# Mutating a minibinder against a DUF4376 domain

The target is a DUF4376 domain-containing protein from Chromobacteriaceae.

Target sequence: MWIKDGKKIFDTGFTHQDVTYPPGWIALASDEERAAVGISYRPDPARPDPRLGTVEEKEDGSYTLTPYPLGQVIAQQIERIDARAEAIYRRWTRFEAEYRARAAAAQAFKDAGYKGDPGIYVTSFATPTGITLRAATDLILSQALALQVAQDRLAGLRMRKYEVARLTAAEEALAVTDAICAEMDTVEREID

Starting binder sequence: MSKEELEELLDELYPELARAAFKIFRMIDEGADPEELKRAAKEFERTFDAIDEVYEELEELKES

This is the structural model for those sequences.
């Protein structure tokens, strides 16, 4: 960002000692020409994370942060963890009982050596897909195993909210929660 | 292929198999067209067969 007289300035035209400079002049000027009109370059400051508090920009382009109470930050992170887990679970809960019954029937059929009557759950799945009873059984079990692994991992990740509940620093609560949610995002991709 | 290359291929195929199975379950839940469902089931079968071929090759390496 450009600084003139201790204030952030944009390259949109300015006046210095009764001389008017056009838009774009600052970018085209040399370092010596900028210095002659009191303009210097400063790297853009990092914006504080607005999850930590109220962020205000000062006239010099710097930021101030007024922190939220620690208990408020922690409660928001615990809610983030529960809400993220719920969003992932919800994609697969509508027919969860049907999936479990179908997986149980498929397992029984596999254990019998793919012989006999596998029952309605396997046969009704195979018909619209146009594959064999054995292929349908293996498909059903592949999905059931991957879903169970994902749900077990998601449940473990959600319980880590109690690690966040014990933290005494807001920045650490954000960092731990961000990591937990990133692992949940990985789980979601495996079952998407 | 070497043993290591075959094992690396399995690490790619198993996630693909799982994604194909989840796609079919999602398609059924959403009432997908039967012909699309059959094509997705064929994709699953191809991945499943590829895994079987890798295991056959791994078994052959044990015998050599």

Every structure and every effect on binding described here is a computational prediction, not a measurement.

## F25V

In the starting binder, our first baseline, F25 on helix 1 contacts the target's W92, Y99, F125, L139, I140 and Q143. With valine in its place, the predicted verdict for binding is improvement.

V25 keeps only Y99, F125 and Q143, while binder D29 gains a backbone hydrogen bond to target R94. The smaller side chain may let the helix settle more comfortably. F25V joins the baseline.

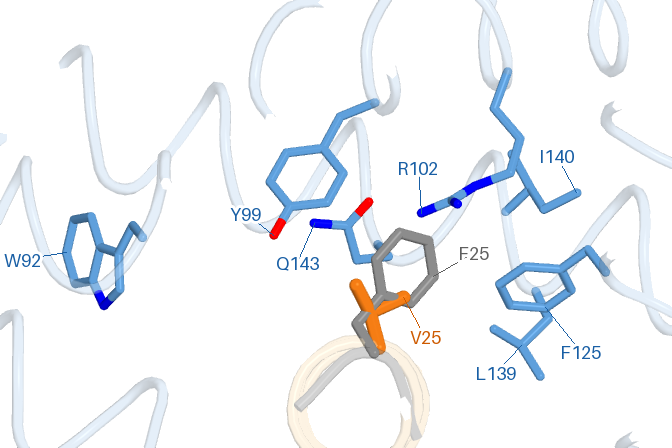
F25V near target W92, Y99 and F125, with the old side chain gray, the new one orange and target residues blue. Here and below, any dashes link polar atoms that lie close in one sampled model; a bond that most other predictions lack is treated as absent in the text.

## I28W

Binder I28, a helical turn further along, rests against target F125. Compared with the baseline, the tryptophan variant is predicted to bind far worse.

No reliable bound arrangement emerges, perhaps because the indole ring needs more room than this spot offers. I28 stays.

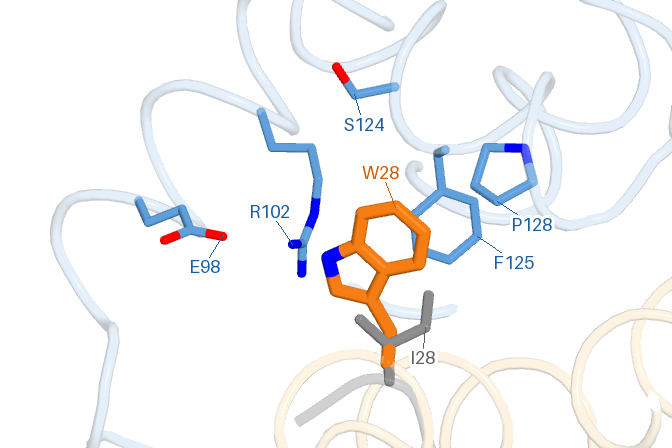
I28W with target R102, F125 and P128.

## D29F

On helix 1, binder D29 touches the target's F95 and Y99, hydrogen bonds to Y99 and makes the backbone bond to R94. Relative to the baseline, D29F seems to strongly disfavor the modelled complex.

The binder's placement becomes uncertain. Phenylalanine might seem suited to aromatic neighbors, but its side chain cannot accept the bond from Y99, a likely cost. D29 stays.

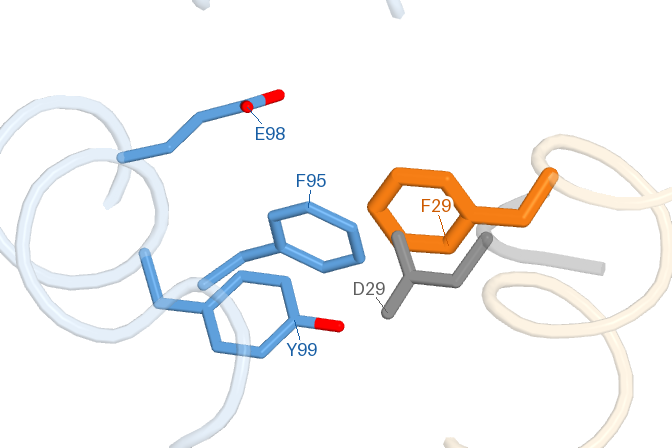
D29F with target F95, E98 and Y99.

## D29E

Glutamate preserves the charge of binder D29, beside target F95 and Y99, while adding a methylene group. With this mutation, predicted binding is much poorer.

Again there is no dependable model of the complex. Charge alone appears insufficient, and aspartate's short reach probably matters, so it is retained.

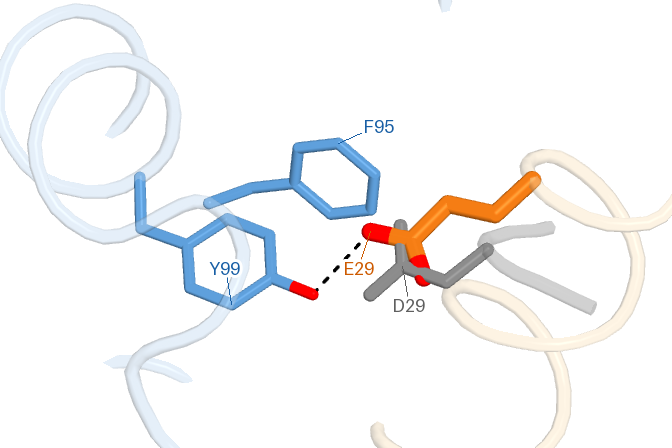
D29E with target F95 and Y99.

## K38R

Binder K38, on helix 2, grazes the target's P128 and T129. If it becomes arginine, binding is expected to stay about flat.

R38 is just as peripheral, which probably explains the tolerance. Elsewhere, binder R26 trades a salt bridge with target D192 for a hydrogen bond to the backbone of target R91. The baseline keeps K38.

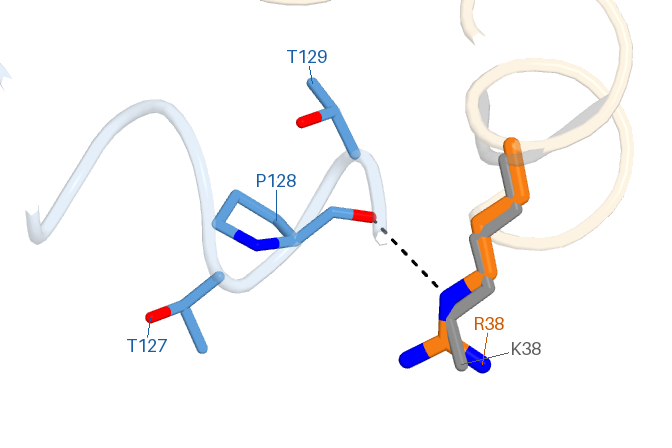
K38R with target P128 and T129.

## F22H

Binder F22, on helix 1, lies against the target's W92, L147 and I191. When histidine replaces it, predicted binding suffers.

H22 holds on to I191 and picks up target Q143, but loses W92 and L147. A smaller, more polar ring is probably a poor match for this hydrophobic patch. F22 remains.

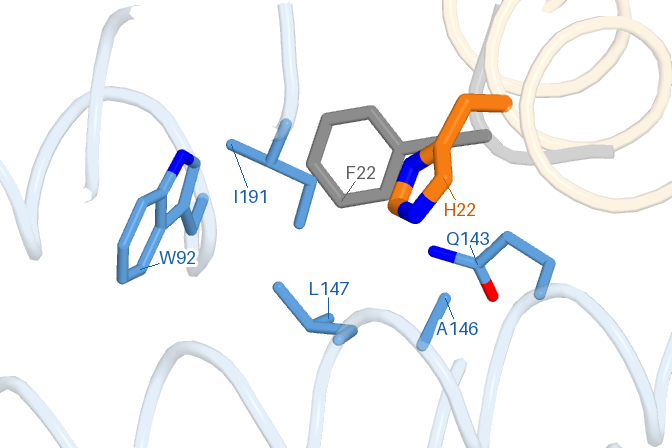
F22H with target W92, Q143, L147 and I191.

## F48D

On helix 2, binder F48 meets the target's R134, A135 and D138. If aspartate is introduced, the computed verdict is better binding.

D48 touches only D138, bringing like charges together, and binder L37 loses target P128. These contacts do not explain the gain, although a large hydrophobic ring may have been ill suited to such charged surroundings. F48D joins F25V in the baseline.

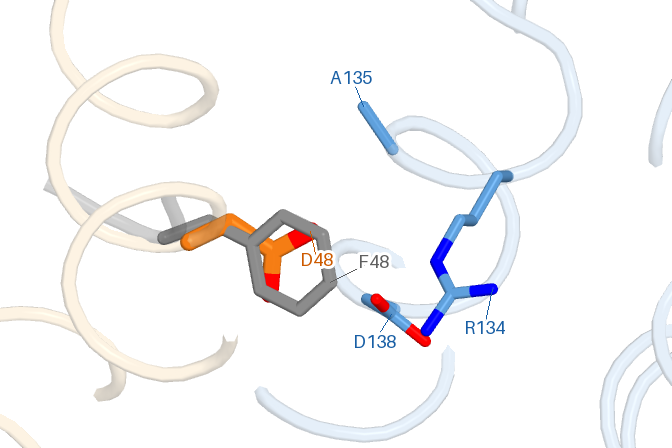
F48D with target R134, A135 and D138.

## A21V

Binder A21, on helix 1, nestles against the target's L139, S142 and Q143. Set against the baseline, A21V is predicted to be a far weaker binder.

Its position on the target cannot be established with confidence. The helices likely approach too closely here to admit a branched side chain. A21 is kept.

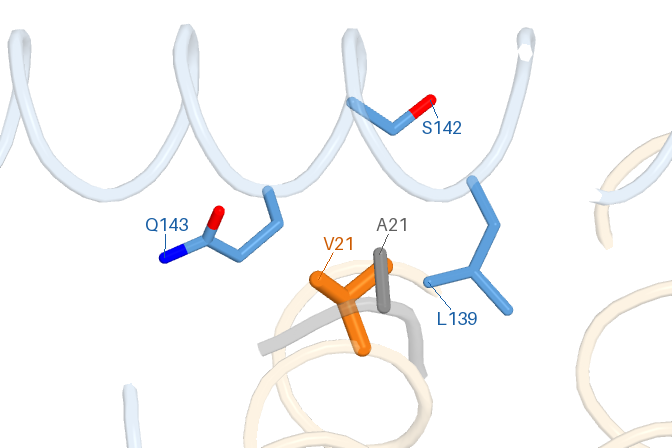
A21V with target L139, S142 and Q143.

## L37V

Binder L37, on helix 2, contacts target T129. Shortening it to valine seems to leave predicted complex formation essentially unaffected.

V37 only brushes T129, suggesting that the fuller contact contributes little. The baseline retains leucine.

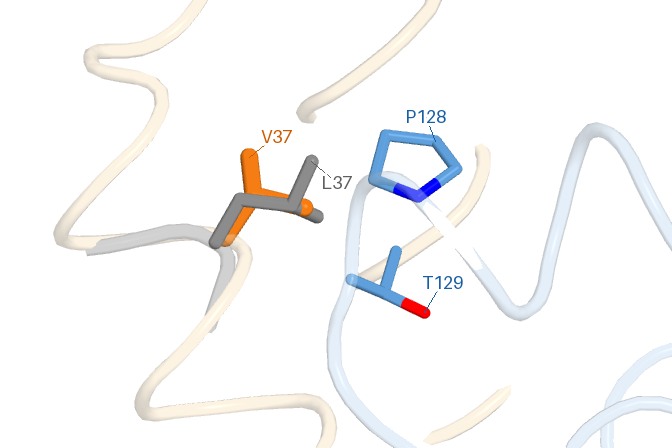
L37V with target P128 and T129.

## E45Q

Binder E45, on helix 2, touches the target's I131 and A135 and hydrogen bonds to both the side chain and backbone of T132. With glutamine here, predicted binding is comparable.

Q45 reproduces all these interactions, so shape and hydrogen bonding appear to matter more than charge. E45 stays.

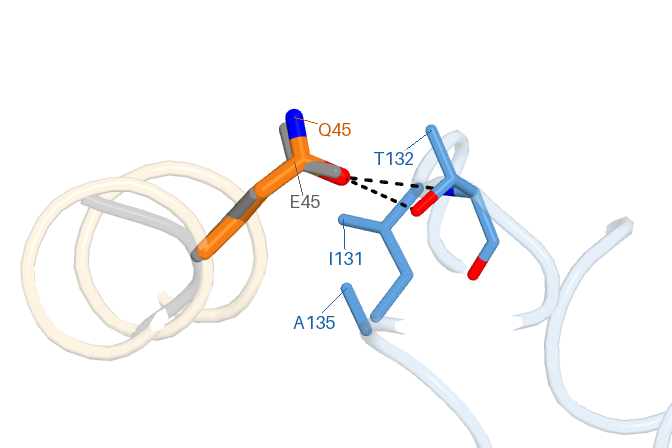
E45Q with target I131, T132 and A135.

## A21H

This design puts histidine where binder A21 meets the target's L139, S142 and Q143. Binding is expected to drop sharply.

As with valine, no trustworthy complex is obtained. The two side chains differ in polarity but both exceed alanine in size, which points to crowding. Alanine remains.

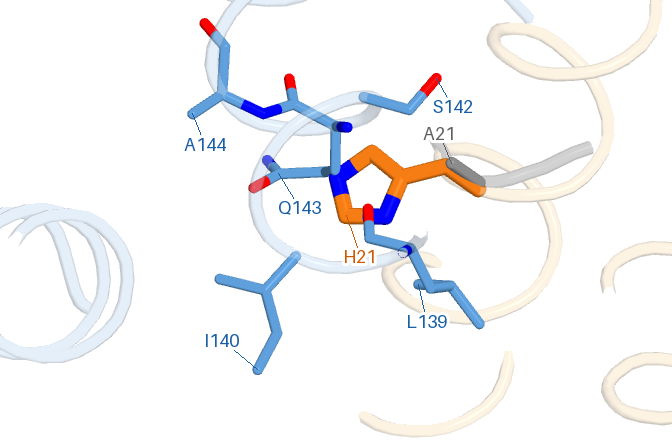
A21H laid onto the earlier design's pose, with target L139, S142 and Q143.

## I24W

Binder I24, on helix 1, leans on target L139. With tryptophan substituted, computed binding suffers greatly.

The prediction yields no convincing way to dock the binder. As at binder position 28, the bulky ring may obstruct a close fit. I24 is kept.

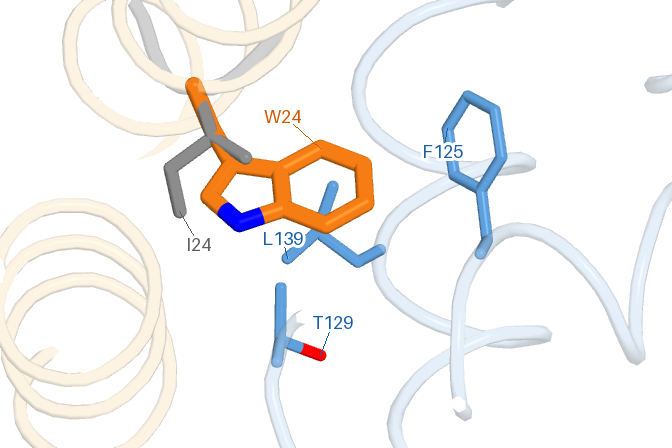
I24W with target F125, T129 and L139.

## D29I

Isoleucine puts a branched hydrocarbon in place of binder D29, the hydrogen-bond partner of target Y99. The predicted verdict is severe impairment.

The bound geometry is again unresolved. Aromatic, aliphatic and longer acidic replacements all fare badly, suggesting that this site needs both the size and the polarity of aspartate. D29 stays.

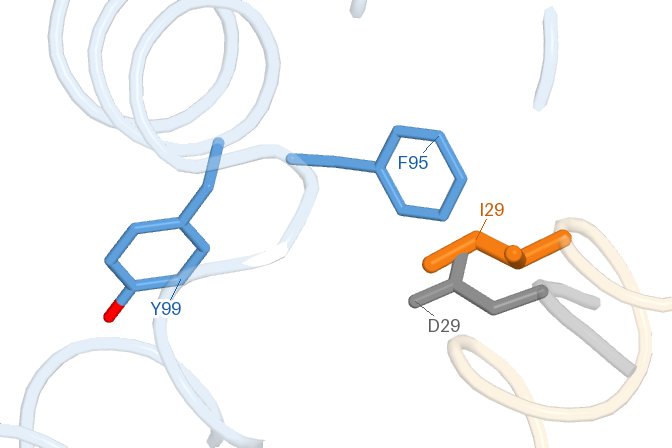
D29I with target F95 and Y99.

## D52R

Binder D52, on helix 2, forms a salt bridge with target R134. The charge-reversed D52R design is judged roughly equivalent to the baseline in predicted binding.

R52 replaces the bridge with a pairing of positive charges. Solvent may screen the interaction, and long, flexible arginines can move apart. The baseline keeps D52.

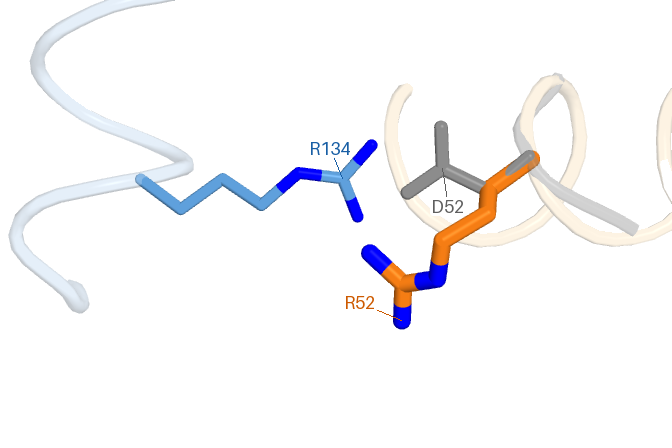
D52R with target R134.

## V25F

Binder V25 contacts the target's Y99, F125 and Q143, and this design restores the original phenylalanine with D48 now present. The mutation is predicted to strongly disfavor complex formation.

F25 reaches the target's R102, F125, L139, I140 and Q143, but binder A21 loses target L139 and binder D29 no longer nestles against target Y99. The ring seems to gain contacts at its neighbors' expense. V25 is retained.

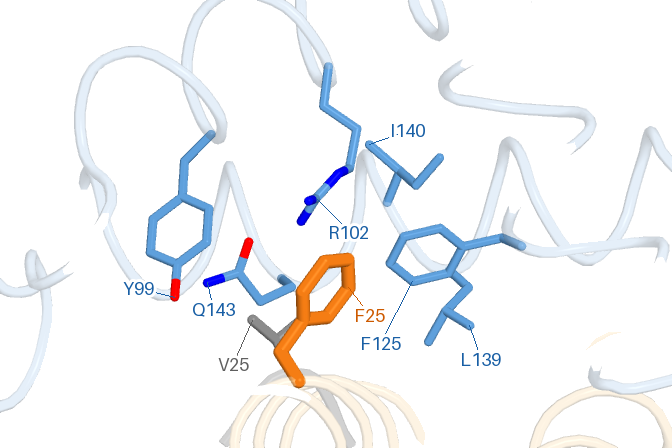
V25F with target Y99, R102, F125 and L139.

## F22Y

Tyrosine adds a hydroxyl to binder F22, which sits against the target's W92, L147 and I191. Modelled binding is likely to be similar.

Y22 keeps I191, loses L147 and now engages W92 through a hydrogen bond. Elsewhere, binder K38 gains contact with target T129 and binder D29 loses its backbone bond to target R94. The full-sized ring and new bond may offset the losses, as histidine does not. F22 stays.

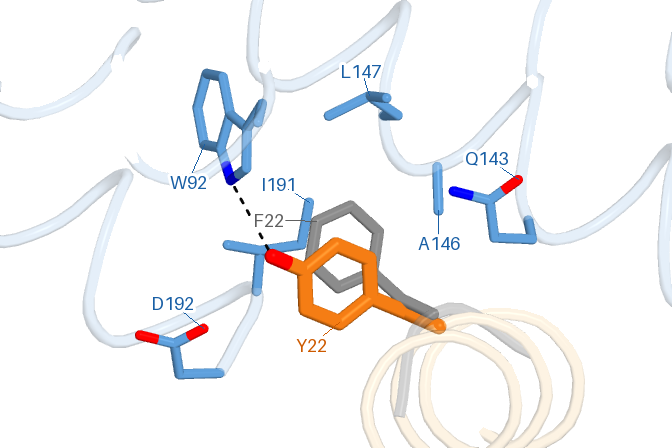
F22Y with target W92, L147 and I191.

## V25A

Alanine trims binder V25 where it meets the target's Y99, F125 and Q143. Predicted binding goes down.

A25 retains only Q143. Despite some new contacts elsewhere, binder A21 loses target L139 and binder F22 loses target W92. Alanine probably underfills a space that phenylalanine overfills, so valine remains.

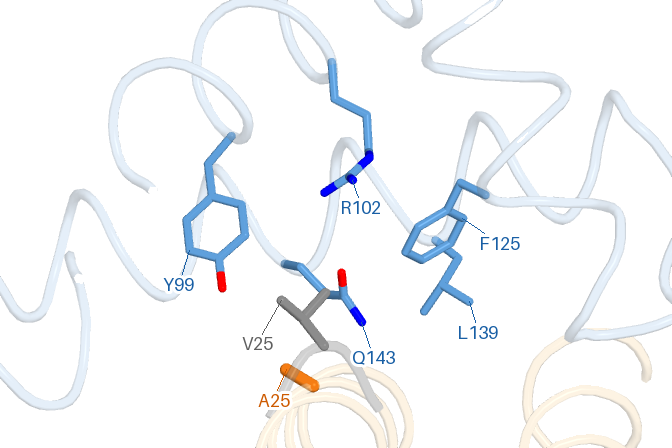
V25A with target Y99, F125 and Q143.

## K42R

Binder K42, on helix 2, hydrogen bonds to the backbone of target G130. With arginine instead, computed binding is largely unaffected.

R42 gives up that bond and just skims target I131, implying that the bond adds little. K42 is kept.

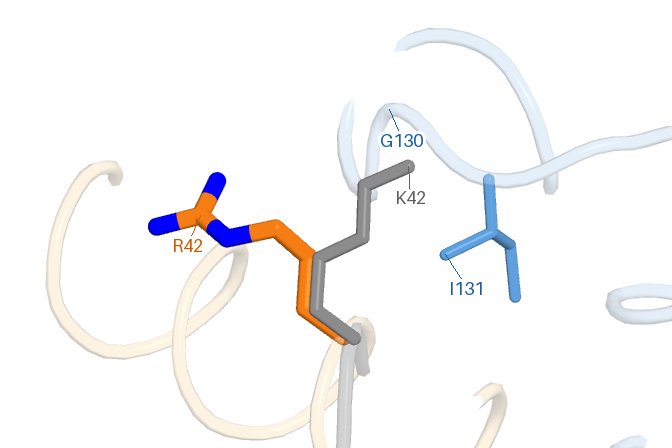
K42R with target G130 and I131.

## The final design

The best design carries F25V and F48D. It is predicted to bind far better than the starting binder, with a confidently modelled interface.

Final binder sequence: MSKEELEELLDELYPELARAAFKIVRMIDEGADPEELKRAAKEFERTDDAIDEVYEELEELKES

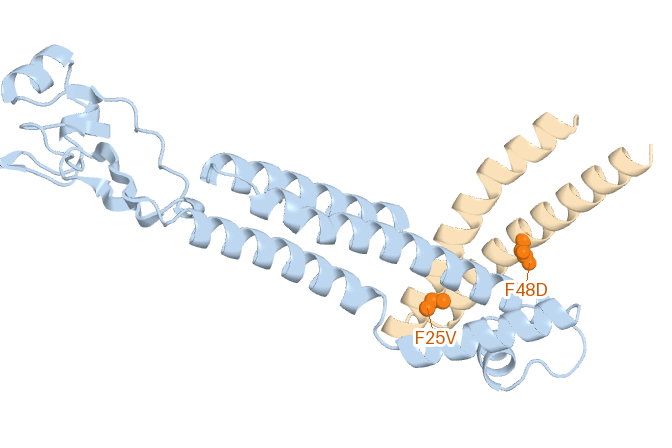
The final complex, with the target pale blue, the binder pale orange and the side chains that differ from the start as orange spheres.

## What this target wants

The predictions favor a closely fitted helix 1. Binder position 21 calls for tiny alanine against target L139, S142 and Q143, and position 25 for a medium hydrophobic side chain, valine, against target Y99 and F125. Position 22 suits phenylalanine or tyrosine beside target W92 and I191. Position 29 favors aspartate, hydrogen bonded to target Y99, and isoleucine serves well at 24 and 28.

Helix 2 is more forgiving in these models. Aspartate is preferred to phenylalanine at binder position 48, for unclear reasons. Conservative mutations at 37, 38, 42 and 45, and even charge reversal at 52, make little difference.

The predictions argue against enlarging binder position 21, placing tryptophan at 24 or 28, using histidine at 22, choosing alanine or phenylalanine at 25, or replacing D29. Across helix 1, they favor side chains that fit the available space over those that simply touch more of the target.